# Side-chain substitutions in a nanobody directed at a Microbacteriaceae endonuclease domain

An aspartate in a helix near the C-terminus is the most distinctive residue of this site, adding a negative charge to a row of alanines and leucines. The target is an endonuclease domain-containing protein from Microbacteriaceae, possibly a single domain of it, and the binder is a 113-residue nanobody. All structures and changes in binding described here come from computation, not experiment.

Target sequence: MVRFRLRRLGIGVRCQVTIGGVGRVDFVIGDCLILEADGGTHDGDGRHRDRVRDATAMALGFVTLRFDTAQILHDWPLVEAAVLAALDRGLHLSV

Starting nanobody sequence: QVQLQESGGGLVQPGGSLRLSCAASGTDLSINLLGWYRQAPGKERELVASIGSRIKNLYAESVEGRFTISRDNVKNTLYLQMNSLKPEDTAMYYCRDLTSGSWGQGTQVTVSS

A model of the two together, with the target as the first chain:
């Protein structure tokens, strides 16, 4: 769903990308913009692991946008706006 | 505090043109990420076009080549020029300041013979 909706705007998305030192992420846009979709059952341990992954990715030059599945399904305009804002700021480009 | 007001909608025949306007107050459109959305009866609201500060304008696949988004920073106004209109373009059209998340109230576009 995410990739399909973004492709209709001309935005290329790679899915299920393995990044050394981070692991497999749901989506990558451009060089280094990670988009993660989380299930609605995250507890404190899950949130901690996500924060550690995001910090590790940041140290490696990636930027992570993280949304829960409900936002993707029921508030796509919020997710879409965040992606477009990241692109407008060049956050998907390595330099 | 951010206020957006659309205008320029109406009834038009297939193949016709309309220009939508969105006047803004409480925000500076010159630096913001902006967009036009539309919602047809029974469908989800969808992004039609966006304009930012650093990326080129983006258009939905269904309107590429027919619609043009632009802004006038002096008038603090966003525009959507709609050419070669089709019945499937019939919808309520909303402007949005994606930076603040604010929506306009919408303007109806109806394309019918």
């Amino acid at each position: 769903m995410v990739r399909f909706r973004l492709r209709r705007l001309g935005i290329g998305v790679r899915c299920q990308v393995t990044i050394g030192g981070v692991g497999r992420v749901d989506f990558v846009i451009g060089d280094c913009l990670i988009l993660e979709a989380d299930g609605g059952t995250h507890d404190g341990d899950g949130r901690h692991r996500d924060r550690v992954r995001d910090a590790t990715a940041m140290a490696l030059g990636f930027v992570t946008l993280r949304f829960d599945t409900a936002q993707i399904l029921h508030d796509w305009p919020l997710v879409e706006a965040a992606v477009l804002a990241a692109l407008d700021r060049g956050l998907h480009l390595s330099v | 505090q951010v206020q957006l007001q659309e205008s320029g909608g109406g009834l038009v025949q297939p193949g016709g043109s309309l220009r939508l306007s969105c006047a803004a107050s409480g925000t500076d459109l010159s630096i913001n990420l902006l967009g036009w959305y539309r919602q047809a009866p029974g469908k989800e609201r969808e992004l039609v076009a966006s304009i930012g500060s650093r990326i080129k304008n983006l258009y939905a696949e269904s309107v590429e080549g027919r619609f043009t988004i632009s802004r006038d920073n002096v008038k603090n106004t966003l525009y959507l020029q709609m050419n070669s209109l089709k019945p499937e373009d019939t919808a309520m059209y909303y402007c949005r300041d994606l930076t603040s998340g604010s929506w306009g109230q919408g303007t109806q576009v109806t394309v019918s013979s």

Numbering runs sequentially along each chain and follows no antibody scheme. In the starting model, CDR2 residues Ser53, Arg54 and Ile55 hydrogen-bond to target Asp88. Leu33 of CDR1 lies against target Leu84 and Ala85, while in CDR3, Arg96 bonds to the backbone of target Pro77 and Leu98 covers target Ala81. The framework reaches target Arg5, Arg8, Leu9 and Glu80.

Each candidate is compared with the parent sequence, the best design up to that point. Substitutions always refer to the nanobody.

## 1. Leu98Pro

Leu98Pro in CDR3 is predicted to be strongly deleterious. The leucine rests against target Ala81, whereas the proline candidate yields no reliable model of the complex. Proline has less reach, lacks an amide hydrogen and restricts the backbone, so it may both uncover the alanine and distort this short loop.

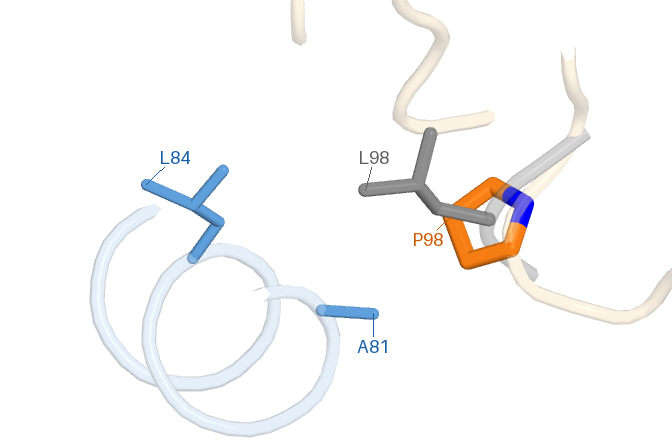
Leu98Pro is shown near target Ala81 and Leu84, with the old side chain in gray, the new one in orange and target residues in blue. The close-ups each come from a single predicted structure, whose polar contacts are dashed; the text goes by what most predictions agree on, which may be fewer bonds.

## 2. Ser53Asp, Ile55Leu and Leu98Asp

Together, Ser53Asp, Ile55Leu and Leu98Asp are predicted to be highly deleterious, and the binder cannot be placed with confidence. In the parent sequence, Ser53 and Ile55 bond to target Asp88 and Leu98 covers Ala81. A carboxylate at 53 would face a like charge, and one at 98 would meet a nonpolar surface. Either could explain the result, but neither is tested alone.

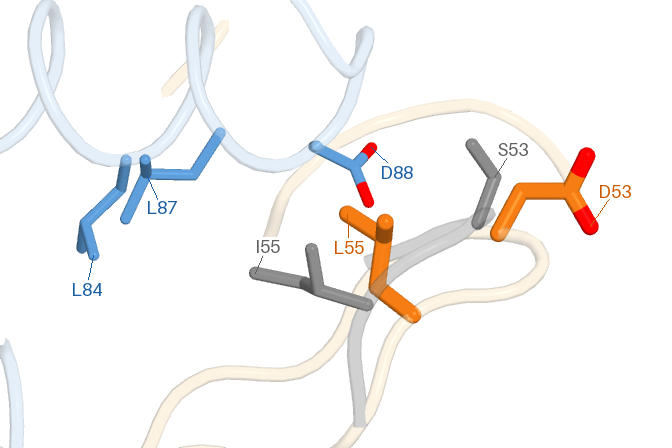
Ile55Leu and Ser53Asp are laid onto the earlier design's pose beside target Leu84, Leu87 and Asp88.

## 3. Ile55Leu

On its own, Ile55Leu in CDR2 is predicted to be beneficial. Like isoleucine, leucine touches target Leu87 and Asp88 and bonds to Asp88 through its backbone, so the contacts do not explain the gain. Moving the branch away from the main chain may ease the loop's conformation. This substitution is thus unlikely to account for candidate 2, and Leu55 enters the parent sequence.

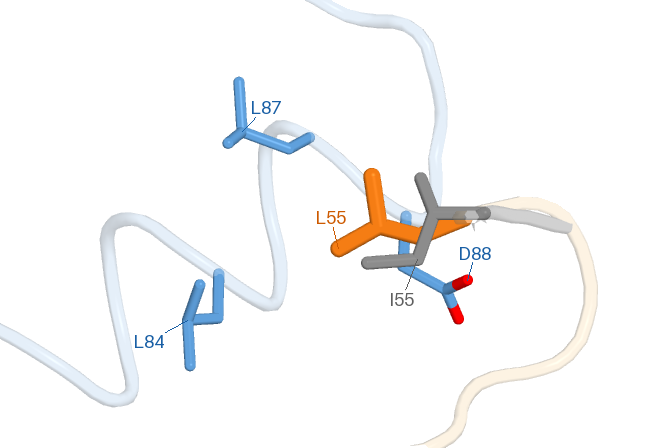
Ile55Leu is shown with target Leu84, Leu87 and Asp88.

## 4. Arg54Lys, Leu55Lys and Leu98Arg

The combination of Arg54Lys, Leu55Lys and Leu98Arg is predicted to be severely deleterious. In the parent sequence, Arg54 engages target Asp88 and the backbone of Arg89, Leu55 meets Leu87 and Asp88, and Leu98 covers Ala81. The candidate has no dependable bound arrangement. Positive charge might seem suited to a site with acidic residues, but here it replaces leucines at largely nonpolar contacts, a plausible source of the loss.

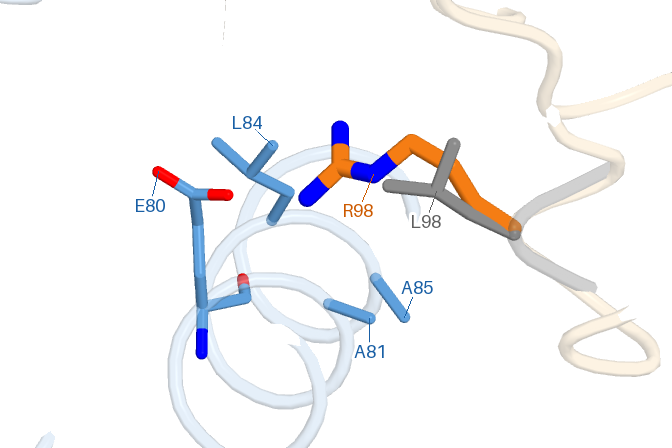
Leu98Arg is superimposed on the earlier design's pose near target Glu80, Ala81, Leu84 and Ala85.

## 5. Ser53Val, Leu55Gly and Leu98Met

Ser53Val, Leu55Gly and Leu98Met are jointly predicted to be beneficial. Val53 gives up the serine's side-chain hydrogen bond to target Asp88 but keeps the backbone one. Gly55 loses the leucine's packing against Leu87 and Asp88, retains its own bond to Asp88 and adds a main-chain-to-main-chain bond with that residue. Met98 still covers Ala81. Elsewhere, binder Leu33 gains contact with target Ala81, and binder Leu58 shifts from target Ile11 to Leu84.

Glycine's flexibility may let the loop fit more closely around the aspartate, although credit belongs to the set. All three substitutions are carried forward.

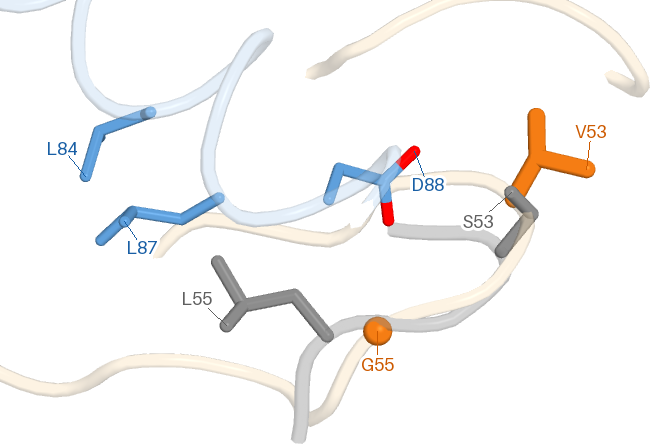
Leu55Gly and Ser53Val are shown beside target Leu84, Leu87 and Asp88.

## 6. Gly52Val, Tyr59Trp and Arg96Lys

A candidate bearing Gly52Val, Tyr59Trp and Arg96Lys is predicted to be strongly deleterious, and its placement on the target is uncertain. In the parent sequence, Gly52 only grazes target Asp88, Tyr59 only grazes Arg8 and Leu9, and Arg96 lies against Pro77 and bonds to its backbone. Lysine keeps the charge but lacks arginine's reach and flat guanidinium group. The added bulk at 52 or 59 could equally be responsible.

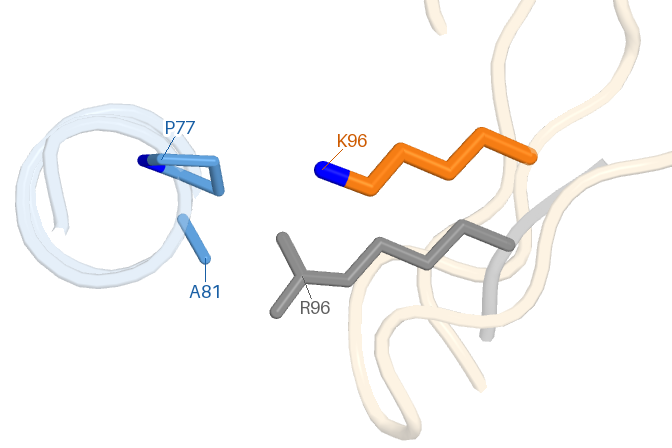
Arg96Lys is shown with target Pro77 and Ala81.

## 7. Ser50Trp, Leu58Gly and Met98Leu

Ser50Trp, Leu58Gly and Met98Leu together are predicted to be deleterious. Trp50 makes firm contact with target Leu84, which serine scarcely reaches, while Gly58 gives up the leucine's contact with that residue. Leu98 covers Ala81 as methionine does.

Binder Arg54 gains packing and a salt bridge with target Asp88. However, the Leu33 contact with Ala81, a salt bridge from binder Glu46 to target Arg8, and the main-chain pairing of Gly55 with Asp88 all disappear. The new interactions apparently do not make up for these losses.

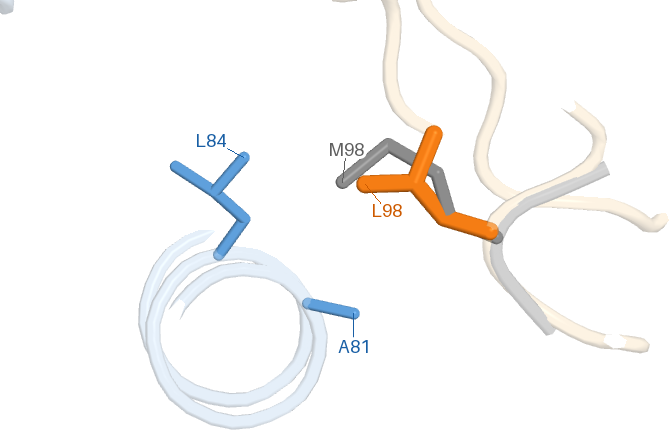
Met98Leu is shown near target Ala81 and Leu84.

## 8. Leu58Met and Arg96Glu

Pairing Leu58Met with Arg96Glu is predicted to be highly deleterious. Met58 keeps contact with target Leu84 and extends to Ile11, and binder Met98 also reaches Leu84. Glu96, by contrast, retains neither the arginine's hydrogen bond nor its packing at target Pro77. Glutamate cannot donate a hydrogen bond to a backbone carbonyl and may be repelled by target Glu80, making it the likelier cause, though it is not isolated.

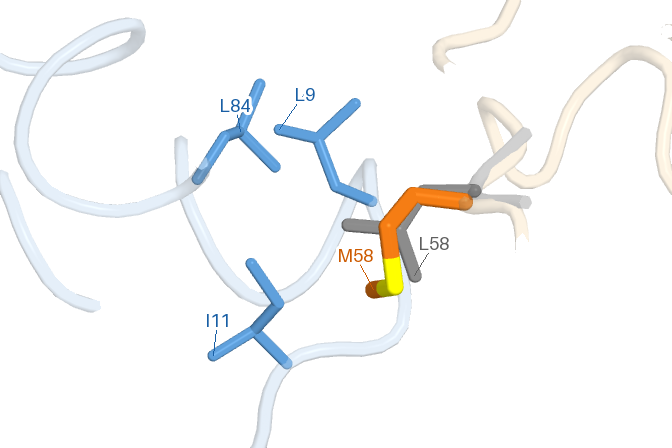
Leu58Met is shown with target Leu9, Ile11 and Leu84.

## 9. Gly52Asn and Arg54Asp

The CDR2 substitutions Gly52Asn and Arg54Asp are predicted to be strongly deleterious as a pair. Asn52 turns a marginal contact with target Asp88 into packing and a hydrogen bond, but Asp54 loses the arginine's backbone bond to it. Binder Leu58 picks up target Leu9, while binder Leu33 separates from Ala81, Leu84 and Ala85. Charge repulsion at 54 or crowding at 52 may shift the nanobody away from the helix.

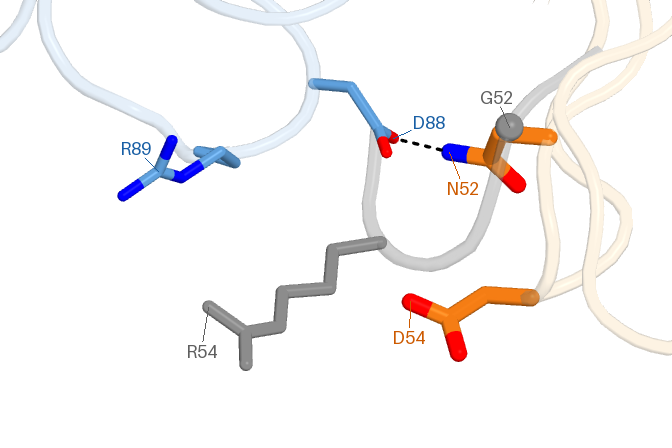
Gly52Asn and Arg54Asp are shown beside target Asp88 and Arg89.

## 10. Leu34Val and Leu58Ile

Leu34Val in CDR1 with Leu58Ile in CDR2 is predicted to be beneficial. Position 34 makes no stable target contact before or after, and Ile58 lies against target Leu84 just as leucine does. The contacts therefore leave the gain unexplained. Both new residues are β-branched and favor extended backbones, which might steady the strands supporting the interface. Both join the parent sequence.

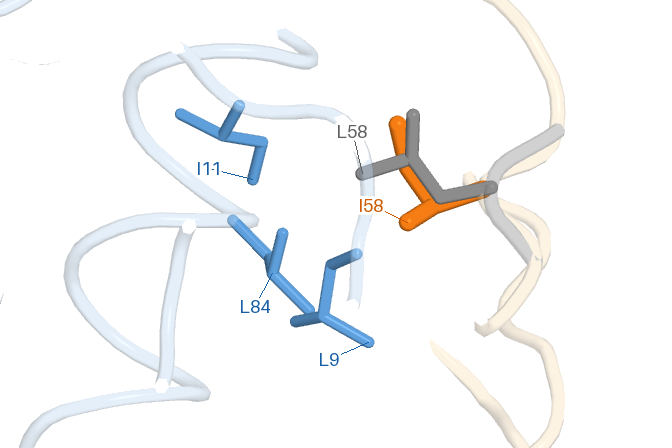
Leu58Ile is shown with target Leu9, Ile11 and Leu84.

## 11. Leu33Val and Gly55Asn

Combined, Leu33Val and Gly55Asn are predicted to be severely deleterious. Leu33 spans target Ala81, Leu84 and Ala85, whereas the shorter valine meets only Ala85 and Asp88. Asn55 keeps a backbone bond to Asp88 and bonds to the main chain of Leu87, but loses glycine's main-chain pairing with Asp88. Binder Arg54 gains packing and a salt bridge with Asp88, and Met98 reaches Leu84. These additions seem a poor exchange for the lost nonpolar coverage and loop fit.

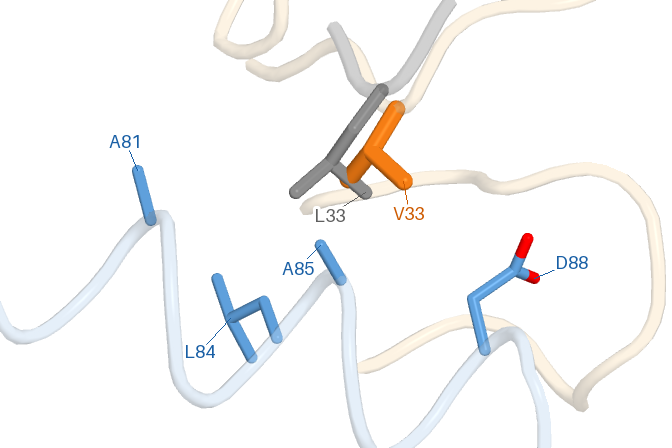
Leu33Val is shown near target Ala81, Leu84, Ala85 and Asp88.

## 12. Ser50Tyr and Gly55Lys

Introducing Ser50Tyr and Gly55Lys is predicted to be strongly deleterious. Tyr50 presses against target Leu84, but binder Leu33 and Ile58 both lose that residue, and Leu33 also leaves Ala81. Lys55 and Arg54 lean against target Asp88, and position 55 keeps a backbone bond to it while losing the main-chain pairing. As in candidate 7, an aromatic ring at 50 may compete with its neighbors for the same surface.

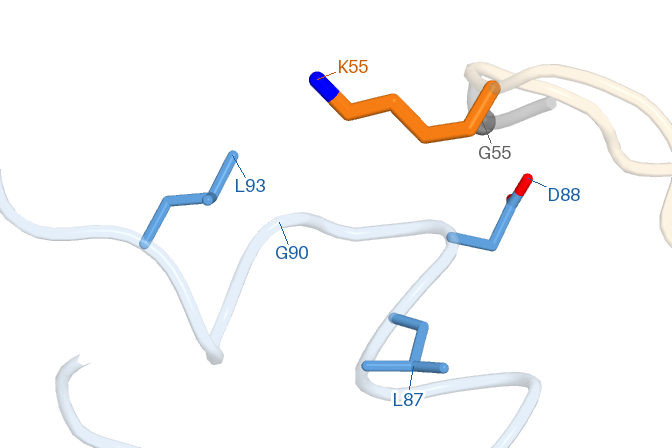
Gly55Lys is shown with target Leu87, Asp88, Gly90 and Leu93.

## 13. Leu33Asp, Gly55Lys and Arg96Trp

Leu33Asp, Gly55Lys and Arg96Trp are collectively predicted to be highly deleterious, and no trustworthy complex emerges. The replaced residues engage the middle of the target helix, Asp88 and Pro77, respectively. Aspartate at 33 would bury a charge against nonpolar side chains, lysine restricts the loop more than glycine, and tryptophan is unlikely to reproduce arginine's hydrogen bond. Their separate effects cannot be distinguished.

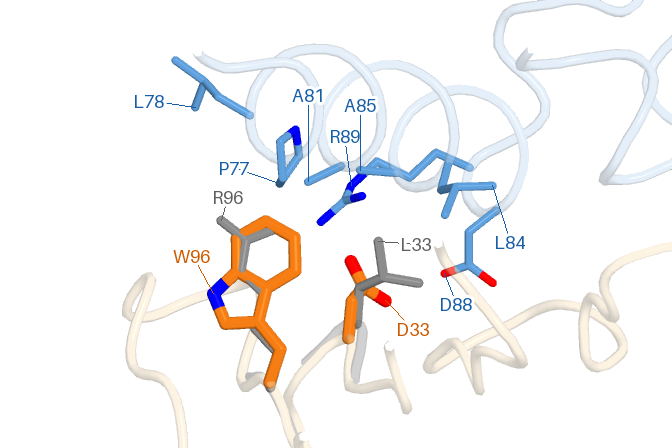
Leu33Asp and Arg96Trp are shown along target Pro77, Leu78, Ala81, Leu84, Ala85, Asp88 and Arg89.

## 14. Ser50Arg, Arg54Glu and Tyr59Phe

A CDR2 carrying Ser50Arg, Arg54Glu and Tyr59Phe is predicted to be severely deleterious, with no credible docking geometry. Ser50 and Tyr59 make only glancing contacts in the parent sequence, while Arg54 bonds to target Asp88 through its backbone. The candidate puts a long, charged side chain beside target Leu84 and an acid beside Asp88. Either seems a likelier cause than removing the tyrosine hydroxyl.

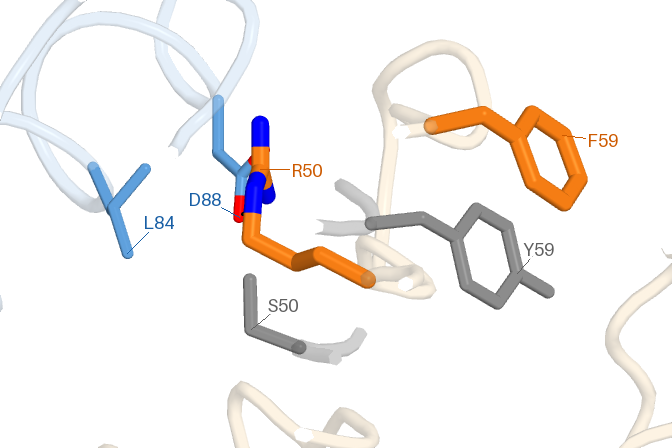
Ser50Arg and Tyr59Phe are shown with target Leu84 and Asp88.

## 15. Tyr59Leu and Met98Ile

Tyr59Leu together with Met98Ile is predicted to be deleterious. Position 59 remains peripheral, brushing target Arg8, Leu9 and now Gly10, and Ile98 still covers Ala81. Binder Leu47 gains contact with target Leu84, but Leu33 loses Ala81 and Arg96 detaches from Pro77. Isoleucine's branching close to the backbone may disturb these neighbors, though a contribution from Leu59 cannot be excluded.

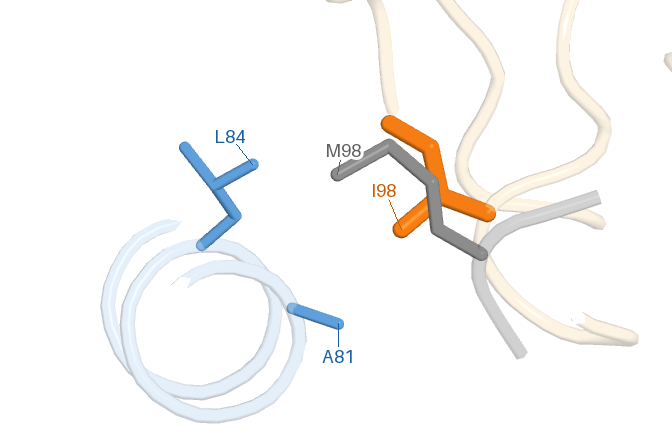
Met98Ile is shown near target Ala81 and Leu84.

## 16. Arg54Met

Arg54Met alone is predicted to be deleterious. Methionine preserves the backbone bond to target Asp88 and adds packing against it, and binder Lys56 gains contacts with Leu87 and Asp88, including a backbone bond to the latter. Gly55, however, loses its main-chain pairing with Asp88. Arginine may help through loop shape or general attraction to the aspartate, even without a persistent salt bridge.

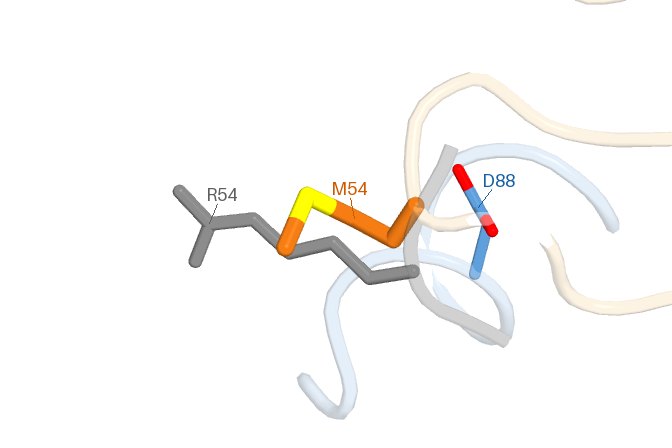
Arg54Met is shown beside target Asp88.

## The best design and the preferences of the site

Candidate 10 is the best design overall. It differs from the start by Leu34Val, Ser53Val, Ile55Gly, Leu58Ile and Leu98Met, has a confidently modelled interface, and is predicted to bind far better.

Final nanobody sequence: QVQLQESGGGLVQPGGSLRLSCAASGTDLSINLVGWYRQAPGKERELVASIGVRGKNIYAESVEGRFTISRDNVKNTLYLQMNSLKPEDTAMYYCRDMTSGSWGQGTQVTVSS

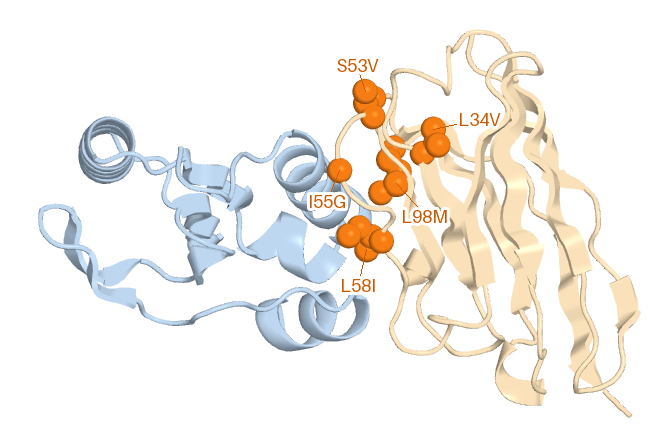
The whole final complex is shown with the target in pale blue, the binder in pale orange and the side chains that differ from the start as orange spheres.

The predictions favor a CDR2 loop that holds target Asp88 through the backbone of Val53, Arg54 and Gly55, with arginine preferred to methionine at 54. Along the helix they favor medium-sized nonpolar side chains: Leu33 over Ala81, Leu84 and Ala85, Ile58 against Leu84, and Met98 over Ala81. Arg96 secures the Pro77 end, alongside Trp103. The remaining framework contacts, never varied here, pair binder Tyr37 with target Glu80, Glu44 with Arg5, Leu47 with Leu9 and Glu80, and Glu61 with Arg8.

The predictions disfavor proline at 98 and, on the weaker evidence of combined substitutions, acids at 53 or 54, charges at 33 or 98, bulky residues at 50 or 52, and replacement of Arg96. Extra contacts, even a salt bridge to Asp88, bring no predicted benefit in candidates that give up Leu33's coverage of the helix or Gly55's main-chain pairing with the aspartate.